A nanobody against a Bacteroidales DUF86 protein

The surface this nanobody covered on its target, a DUF86 domain-containing protein from Bacteroidales, was mostly helical, with a loop at one edge and the end of the chain at another. It mixed hydrophobic side chains with acidic and basic ones.

Target sequence: MKDDRPYIDHILQAITKIRKYTENLTREEFENDELIQDAVIRNIEIIGEATKNLSKEFRKIHSNVPWRAMSGMRDKLIHDYVGIDFDVVWETIKEDMPILEDALKDL

Starting nanobody: QVQLVESGGGLVQPGGSLRLSCAASGFTINTYIMGWYRQAPGKQRELVARFRPRGNNYYADSVKGRFTISGDNAKNTVYLQMNSLKPEDTAVYYCNAATAASEYSLRLKQYWGQGTQVTVSS

This is the structural model for those sequences.
Amino acid sequence: MKDDRPYIDHILQAITKIRKYTENLTREEFENDELIQDAVIRNIEIIGEATKNLSKEFRKIHSNVPWRAMSGMRDKLIHDYVGIDFDVVWETIKEDMPILEDALKDL
Amino acid sequence: QVQLVESGGGLVQPGGSLRLSCAASGFTINTYIMGWYRQAPGKQRELVARFRPRGNNYYADSVKGRFTISGDNAKNTVYLQMNSLKPEDTAVYYCNAATAASEYSLRLKQYWGQGTQVTVSS
Repeated sequence: MKDDRPYIDHILQAITKIRKYTENLTREEFENDELIQDAVIRNIEIIGEATKNLSKEFRKIHSNVPWRAMSGMRDKLIHDYVGIDFDVVWETIKEDMPILEDALKDL
Repeated sequence: QVQLVESGGGLVQPGGSLRLSCAASGFTINTYIMGWYRQAPGKQRELVARFRPRGNNYYADSVKGRFTISGDNAKNTVYLQMNSLKPEDTAVYYCNAATAASEYSLRLKQYWGQGTQVTVSS
């Protein structure tokens, strides 16, 4: 039987890392720091991959969480002919990730 | 069209109780991330409680044991029962719902009610 807890822990750890990496930055500093950008993108990919590994039963129990959008985060970042919109990434980090973290904490 | 309508605020003495309601339309309450926030004058808006379909709800440390969030699927309404109210709980309380903005966006779309005033004063 598949245990979903490790994947939830991976998602939360990735969110924590992203928030830690950017907590003392301005938007301008983030947009000019390729090392931090790469680290953030890597952790967004981890969120997407861990989400894809969650069982259908777990997703049904927690139907208020937008699992499909979370699994698609990685795919949206690697859309080769559009590129990465770091303004959108910044907004996701500051406005959306706290909401997701709170929704997932202590599940 | 998504709408959230809060009600139940008012003036209450310390130690009193209030029940806030958030009536939702345009979606089913167990399909969005829903919660209550509050904003005191001159302060940032803060999360108070998060509703979870399984019932293991999240609470800010400042309200744990005093506030209870719940949902009524038949009325499509989320409630915040506030007991043992303190002057520090005085704020405008906002209902919030969040969901994916689209399959093509990294963003969540958030919806806010207009807020309901809670005042705790002797």

All structures and effects on binding described here came from computation, not experiment. Numbering runs sequentially along each chain, without an antibody scheme. Each candidate carried one or more swaps in the nanobody and was compared with the parent, the best design up to that point.

Swapping Leu108 to Lys in CDR3 made the predicted binding outlook much worse. The leucine had rested against the target's Asp96, Ile99 and Leu100, with a backbone hydrogen bond to Asp96. The lysine candidate could not be placed reliably on the target. A charge probably suited this largely hydrophobic spot poorly, even with an aspartate nearby.

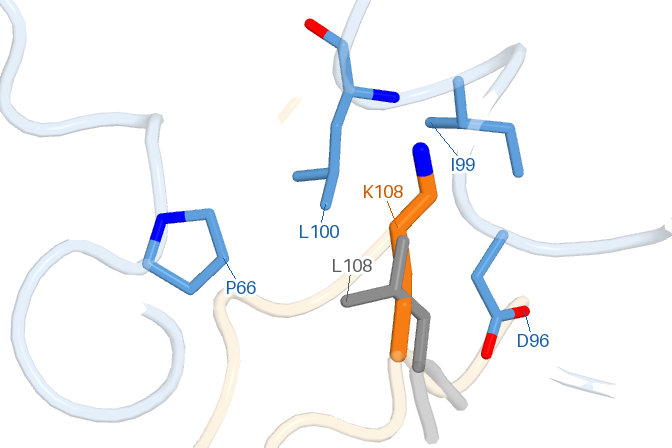
Leu108 to Lys, overlaid on the parent's pose, with the old side chain gray, the new one orange and the target's Pro66, Asp96, Ile99 and Leu100 blue. Throughout, dashed lines are the polar contacts of just the one model drawn; the text goes by what most predictions agree on, which may be fewer bonds.

With Glu103 to Asp, also in CDR3, predicted engagement was comparable to the parent's. The glutamate had formed a salt bridge with the target's Arg68 and a backbone hydrogen bond to Lys76. The shorter aspartate merely leaned against Arg68, while the binder's Ala100 and Leu106 picked up the target's Pro66 and Met70, respectively. The salt bridge appeared dispensable, and the parent stayed.

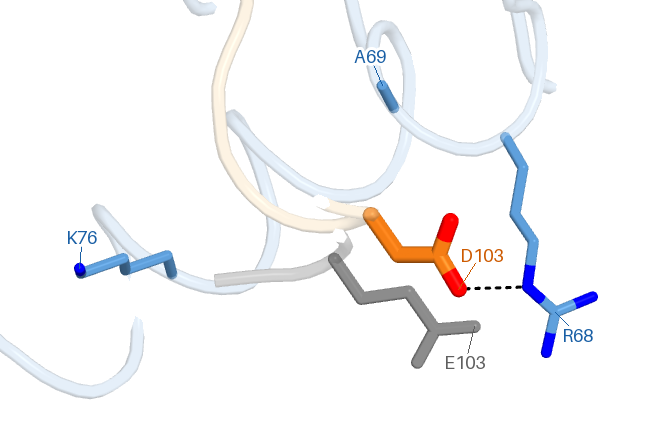
Glu103 to Asp, with the target's Arg68, Ala69 and Lys76.

Combining Ile33 to Gln, Arg54 to Ile, Asn56 to His and Leu108 to Arg was predicted to hurt binding badly. No dependable complex emerged. In CDR1, Ile33 had lain against the target's Pro66, Ile99 and Ala103; in CDR2, Arg54 had met Ile61 and Asn56 had no consistent partner. Polar groups at 33 and 108 were plausible culprits, though the swaps could not be separated.

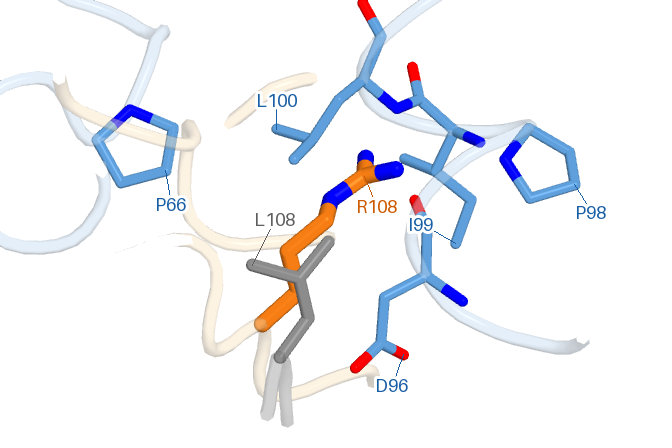
Leu108 to Arg, overlaid on the parent's pose, with the target's Asp96, Ile99 and Leu100.

No real effect on affinity was expected from Arg54 to Gly with Leu106 to Phe. Glycine gave up most of the contact with the target's Ile61, while the binder's Pro53 gained a backbone hydrogen bond to His62. In CDR3, Leu106 had sat among the target's Met73, Lys76, Leu77 and Val88; the ring kept Met73 but shifted toward Ala69, Met70, Thr92 and Leu100. Gains and losses may have cancelled, and neither swap was kept.

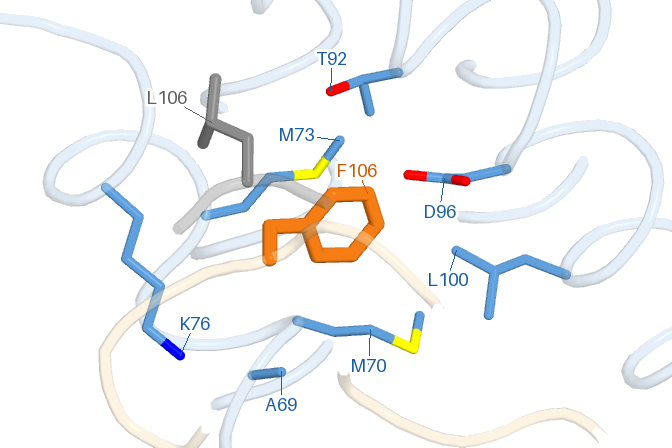
Leu106 to Phe, with the target's Ala69, Met70, Met73, Thr92 and Leu100.

Arg52 to Tyr in CDR2 gave a far poorer predicted binder than the parent. The arginine had hydrogen-bonded to the backbone of the target's Asp102 and Lys105 and touched Leu107. Tyrosine bonded to the backbone of Asp102 and Ala103 and rested on Ala103, no longer reaching the final residues. The contacts hardly explained so large a loss, though a rigid ring may have fitted this helix end badly.

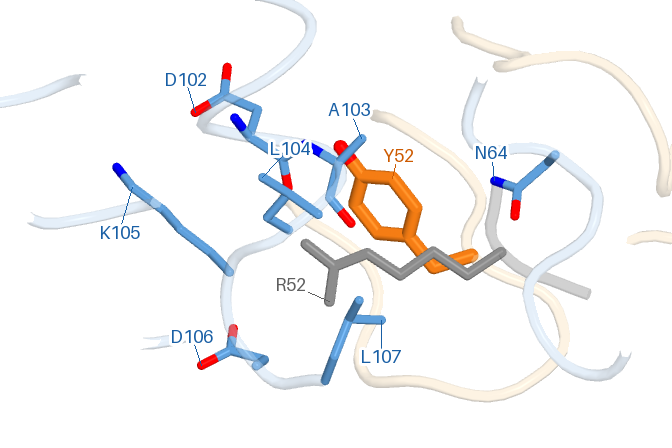
Arg52 to Tyr, with the target's Asp102, Ala103, Lys105 and Leu107.

For Glu103 to Pro with Leu106 to Phe, the predicted outlook was neutral. Proline only brushed the target's Arg68 and Lys76, although the binder's Tyr104 supplied a backbone hydrogen bond to Lys76. Phenylalanine kept the leucine's partners and added the target's Thr92. That hydrophobic patch evidently had room for a ring, but the parent was retained.

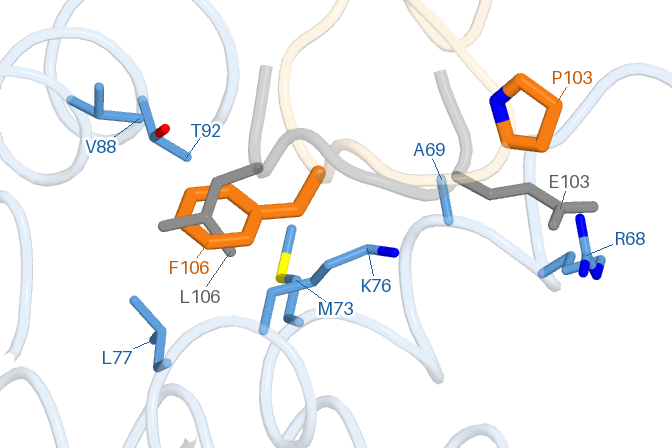
Leu106 to Phe and Glu103 to Pro, with the target's Arg68, Met73, Lys76, Leu77, Val88 and Thr92.

Thr31 to Ser with Ile33 to Trp, both in CDR1, sharply reduced predicted engagement. Serine lost the threonine's faint contact with the target's Ser63 and Asn64. Tryptophan reached Val65 and Leu100 but left Ile99. Despite new contacts elsewhere, the binder's Asn30 lost its hydrogen bonds to the target's Ser63 and Asn64, and Arg50 its salt bridge to Asp102. The bulky indole may have pushed these neighbors out of register.

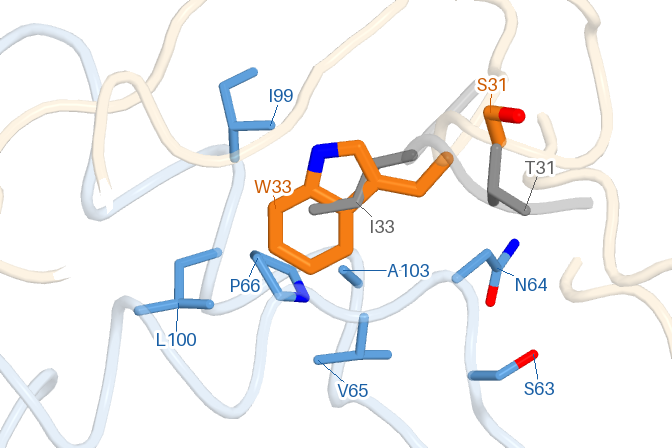
Ile33 to Trp and Thr31 to Ser, with the target's Ser63, Asn64, Val65, Pro66, Leu100 and Ala103.

A candidate with Ile33 to Lys, Pro53 to Glu, Arg54 to Lys and Arg107 to Ile was expected to hurt binding severely. Its position on the target was left uncertain. It put a charge at hydrophobic position 33, replaced the proline that had touched the target's Asn64, and removed the CDR3 arginine that had formed salt bridges with Glu91 and Asp96. Any of these could have contributed.

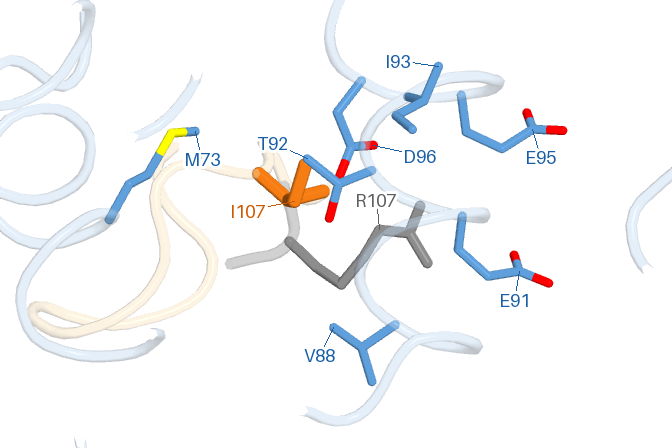
Arg107 to Ile, overlaid on the parent's pose, with the target's Val88, Glu91, Thr92 and Asp96.

Phe51 to Asp in CDR2 had essentially no predicted effect on affinity. Both residues only grazed the target's Asn64, which probably explained the tolerance. The binder's neighboring Arg52 gained a salt bridge to the target's Asp106 and Arg50 reached Ile99, without net benefit, so the swap was dropped.

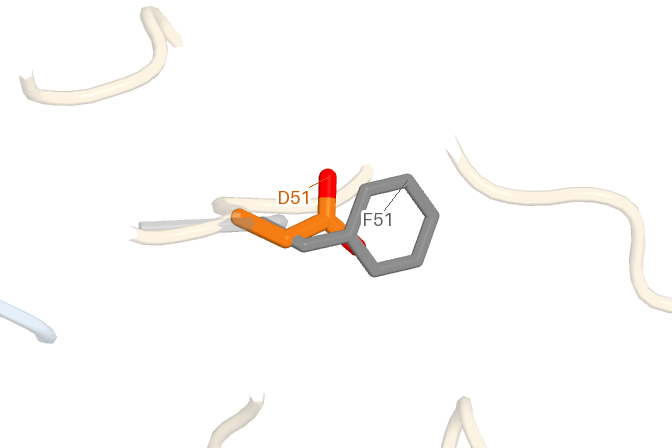
Phe51 to Asp, with no target residue near enough to be drawn.

Relative to the parent, Ala98 to Val at the base of CDR3 made a better predicted binder. Both side chains met the target's Ile99, and the larger, branched valine presumably filled the space against it more snugly. Nearby, the binder's Arg50 settled against the target's Asp102 as framework Leu47 drew away. This candidate became the parent.

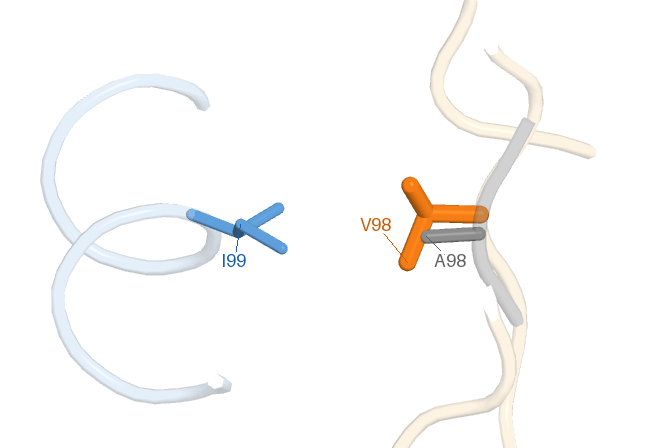
Ala98 to Val, with the target's Ile99.

Asn30 to Ser, Thr31 to Asn, Tyr58 to Lys and Leu106 to Phe together improved the predicted outlook. Ser30 preserved the backbone hydrogen bonds to the target's Ser63 and Asn64, and Asn31 turned a faint contact with Ser63 into a hydrogen bond. In CDR2, where Tyr58 had lacked a regular partner, lysine formed a salt bridge with the target's Asp102, albeit near the like charge of Lys105. Phe106 added Lys76 to this parent's contacts with Met73, Leu77, Val88 and Thr92. No swap could be credited alone, and all four were carried forward.

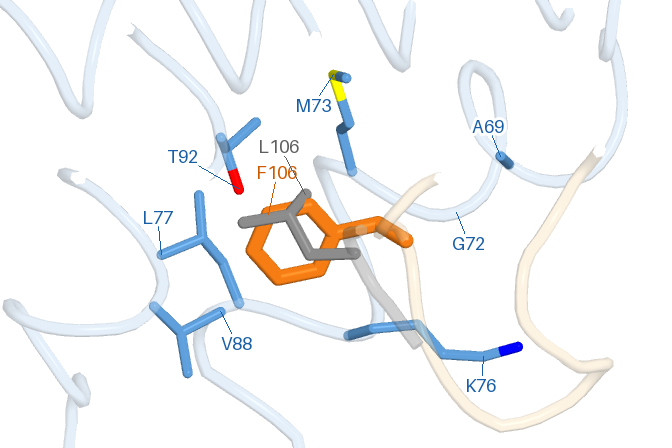
Leu106 to Phe, with the target's Met73, Lys76, Leu77, Val88 and Thr92.

With Arg52 to Ala and Arg107 to Ile, predicted engagement fell far below the new parent's. Alanine lost the backbone hydrogen bonds to the target's Asp102 and Lys105 and the contact with Ala103. Isoleucine moved toward Ala69, Met73, Lys76 and Leu77, giving up salt bridges to Glu91, Glu95 and Asp96 and a hydrogen bond to Thr92. Leaving that acidic cluster unpartnered was probably costly, though the loss at 52 may have mattered too.

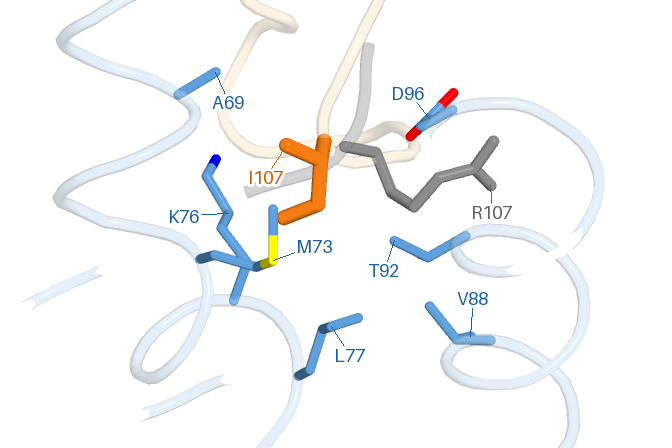
Arg107 to Ile, with the target's Met73, Lys76, Leu77, Thr92 and Asp96.

Arg54 to Gly on its own was predicted to hurt binding. The arginine had lain along the target's Ile61 and His62, whereas glycine scarcely reached His62, and the binder's Ala100 also lost the target's Ala69. In this parent, the long side chain seemed to provide useful cover for the loop, and it stayed.

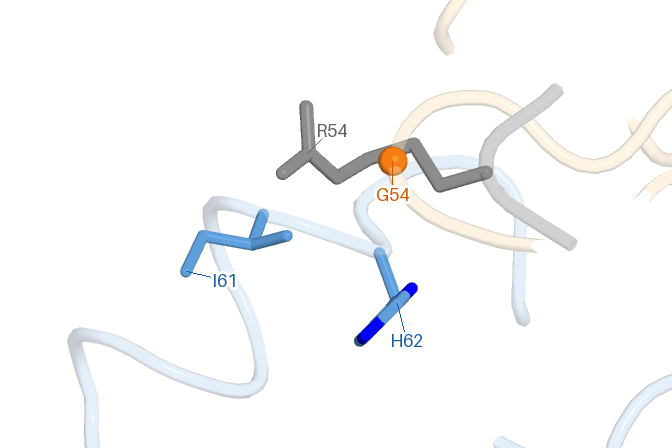
Arg54 to Gly, with the target's Ile61 and His62.

Glu103 to Pro alone was expected to leave affinity about unchanged. In this parent the glutamate's only firm link was a backbone hydrogen bond to the target's Lys76, and proline preserved it. As with aspartate earlier, the side chain appeared to matter little. The swap was not adopted.

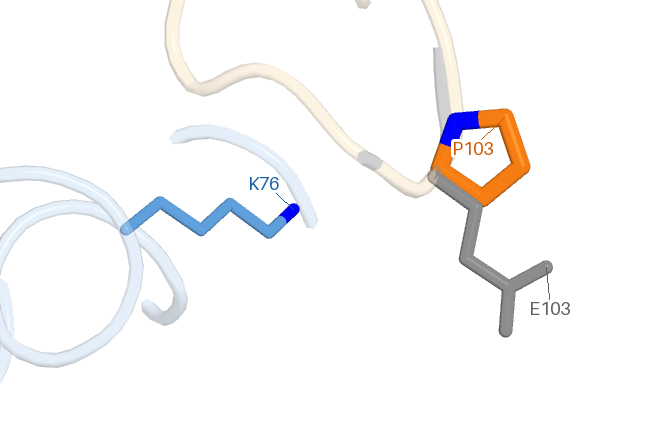
Glu103 to Pro, with the target's Lys76.

Arg52 to Leu with Arg54 to Gly made a better predicted binder than the parent. Leucine traded the arginine's hydrogen bonds for close contact with the target's Asp102 and Ala103. Glycine only skimmed His62, Asp106 and Leu107, while the binder's Asn56 gained a hydrogen bond to Asp106. A few contacts loosened, including that of the binder's Ile33 with Ala103. Since Gly54 alone had been unfavorable, the gain probably depended on Leu52, perhaps with glycine letting CDR2 settle against the helix end. Both swaps entered the parent.

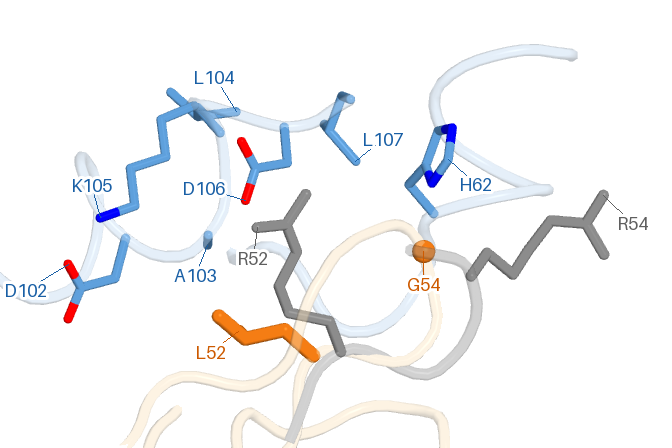
Arg52 to Leu and Arg54 to Gly, with the target's His62, Asp102, Ala103, Asp106 and Leu107.

The predicted outlook for Arg50 to Trp with Phe106 to Tyr was strongly negative. In CDR2, tryptophan covered the target's Ile99, Asp102 and Ala103 but could not replace the salt bridge to Asp102. Tyrosine kept most of the phenylalanine's partners, losing Thr92. CDR1 also shed hydrogen bonds to the target's Ser63 and Asn64 and contact with Ile99. Lost charge pairing, crowding or a hydroxyl in a hydrophobic patch could each have been responsible.

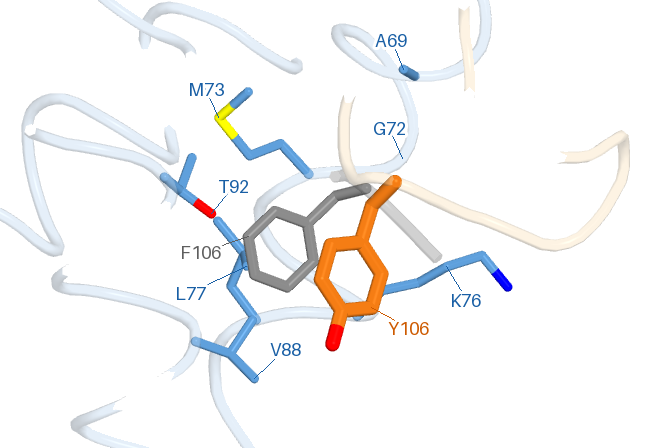
Phe106 to Tyr, with the target's Met73, Lys76, Leu77, Val88 and Thr92.

Ile33 to Val, Phe51 to Met, Tyr104 to Gln and Ser105 to Ala together greatly reduced predicted engagement. The shorter valine barely reached the target's Ile99. Met51 and Gln104 lost already marginal contacts, and although Ala105 settled against the target's Lys76, the binder's Glu103 lost its backbone bond there. Leu52 also slipped off the target's Ala103. Underfilling position 33 was a reasonable suspect, but the CDR3 swaps may have reshaped that loop.

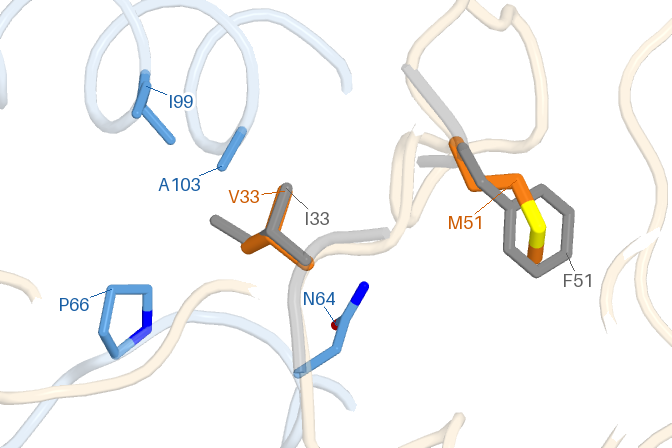
Ile33 to Val and Phe51 to Met, with the target's Asn64, Pro66, Ile99 and Ala103.

Asn56 to Leu with Leu108 to Val was predicted to hurt binding heavily. No trustworthy arrangement of the complex was found. Leucine could not reproduce the side-chain hydrogen bonding available to Asn56 at the target's Asp106, and valine was probably too short to fill the space among Pro66, Asp96, Ile99 and Leu100. Their shares of the loss were unresolved, and the parent stood.

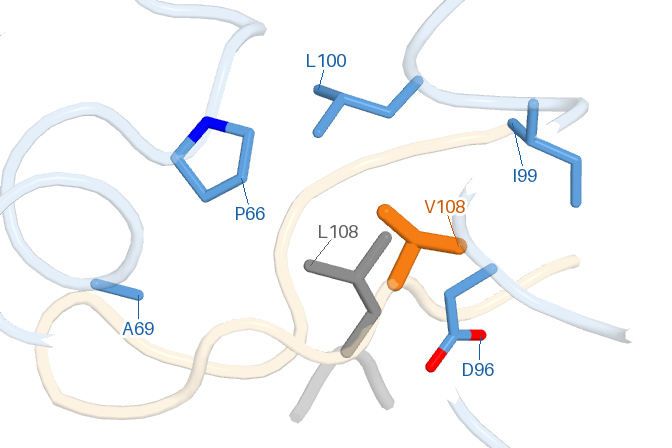
Leu108 to Val, overlaid on the parent's pose, with the target's Pro66, Asp96, Ile99 and Leu100.

The best design overall therefore carried Asn30 to Ser, Thr31 to Asn, Arg52 to Leu, Arg54 to Gly, Tyr58 to Lys, Ala98 to Val and Leu106 to Phe. It was predicted to bind far better than the starting nanobody, with a confidently modelled interface.

Final nanobody: QVQLVESGGGLVQPGGSLRLSCAASGFTISNYIMGWYRQAPGKQRELVARFLPGGNNKYADSVKGRFTISGDNAKNTVYLQMNSLKPEDTAVYYCNAVTAASEYSFRLKQYWGQGTQVTVSS

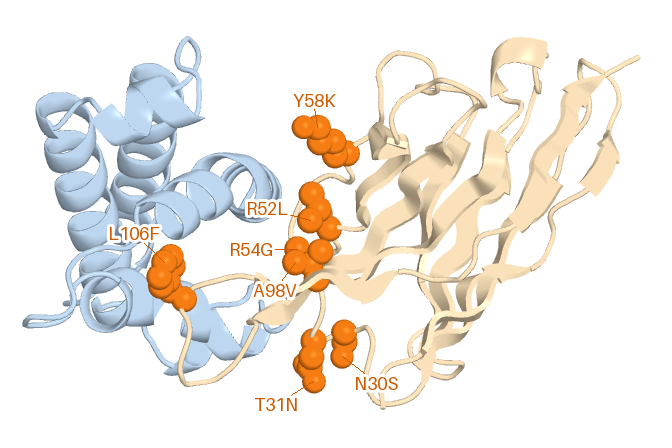
The final complex, with the target pale blue, the binder pale orange and side chains that differ from the start as orange spheres.

Taken together, the predictions favored closely fitted aliphatic side chains around the target's Ile99: Ile33, Val98 and Leu108 on the binder. They also favored Leu52, paired with Gly54, against the target's Ala103, and accepted either leucine or phenylalanine at 106 against the Met73, Leu77 and Val88 patch. Around these, the preferred designs met the target's acids with Arg107 at Glu91, Glu95 and Asp96, Arg50 and Lys58 at Asp102, and Asn56 at Asp106, while Ser30 and Asn31 hydrogen-bonded to the loop at Ser63 and Asn64. Binder positions 51 and 103 tolerated the swaps tried there singly.

The clearest things to avoid were lysine at 108, tyrosine at 52, and glycine at 54 while Arg52 remained. The predictions also disfavored polar, larger or smaller residues at 33, valine at 108, and removal of Arg50 or Arg107, although that evidence came only from candidates with several swaps.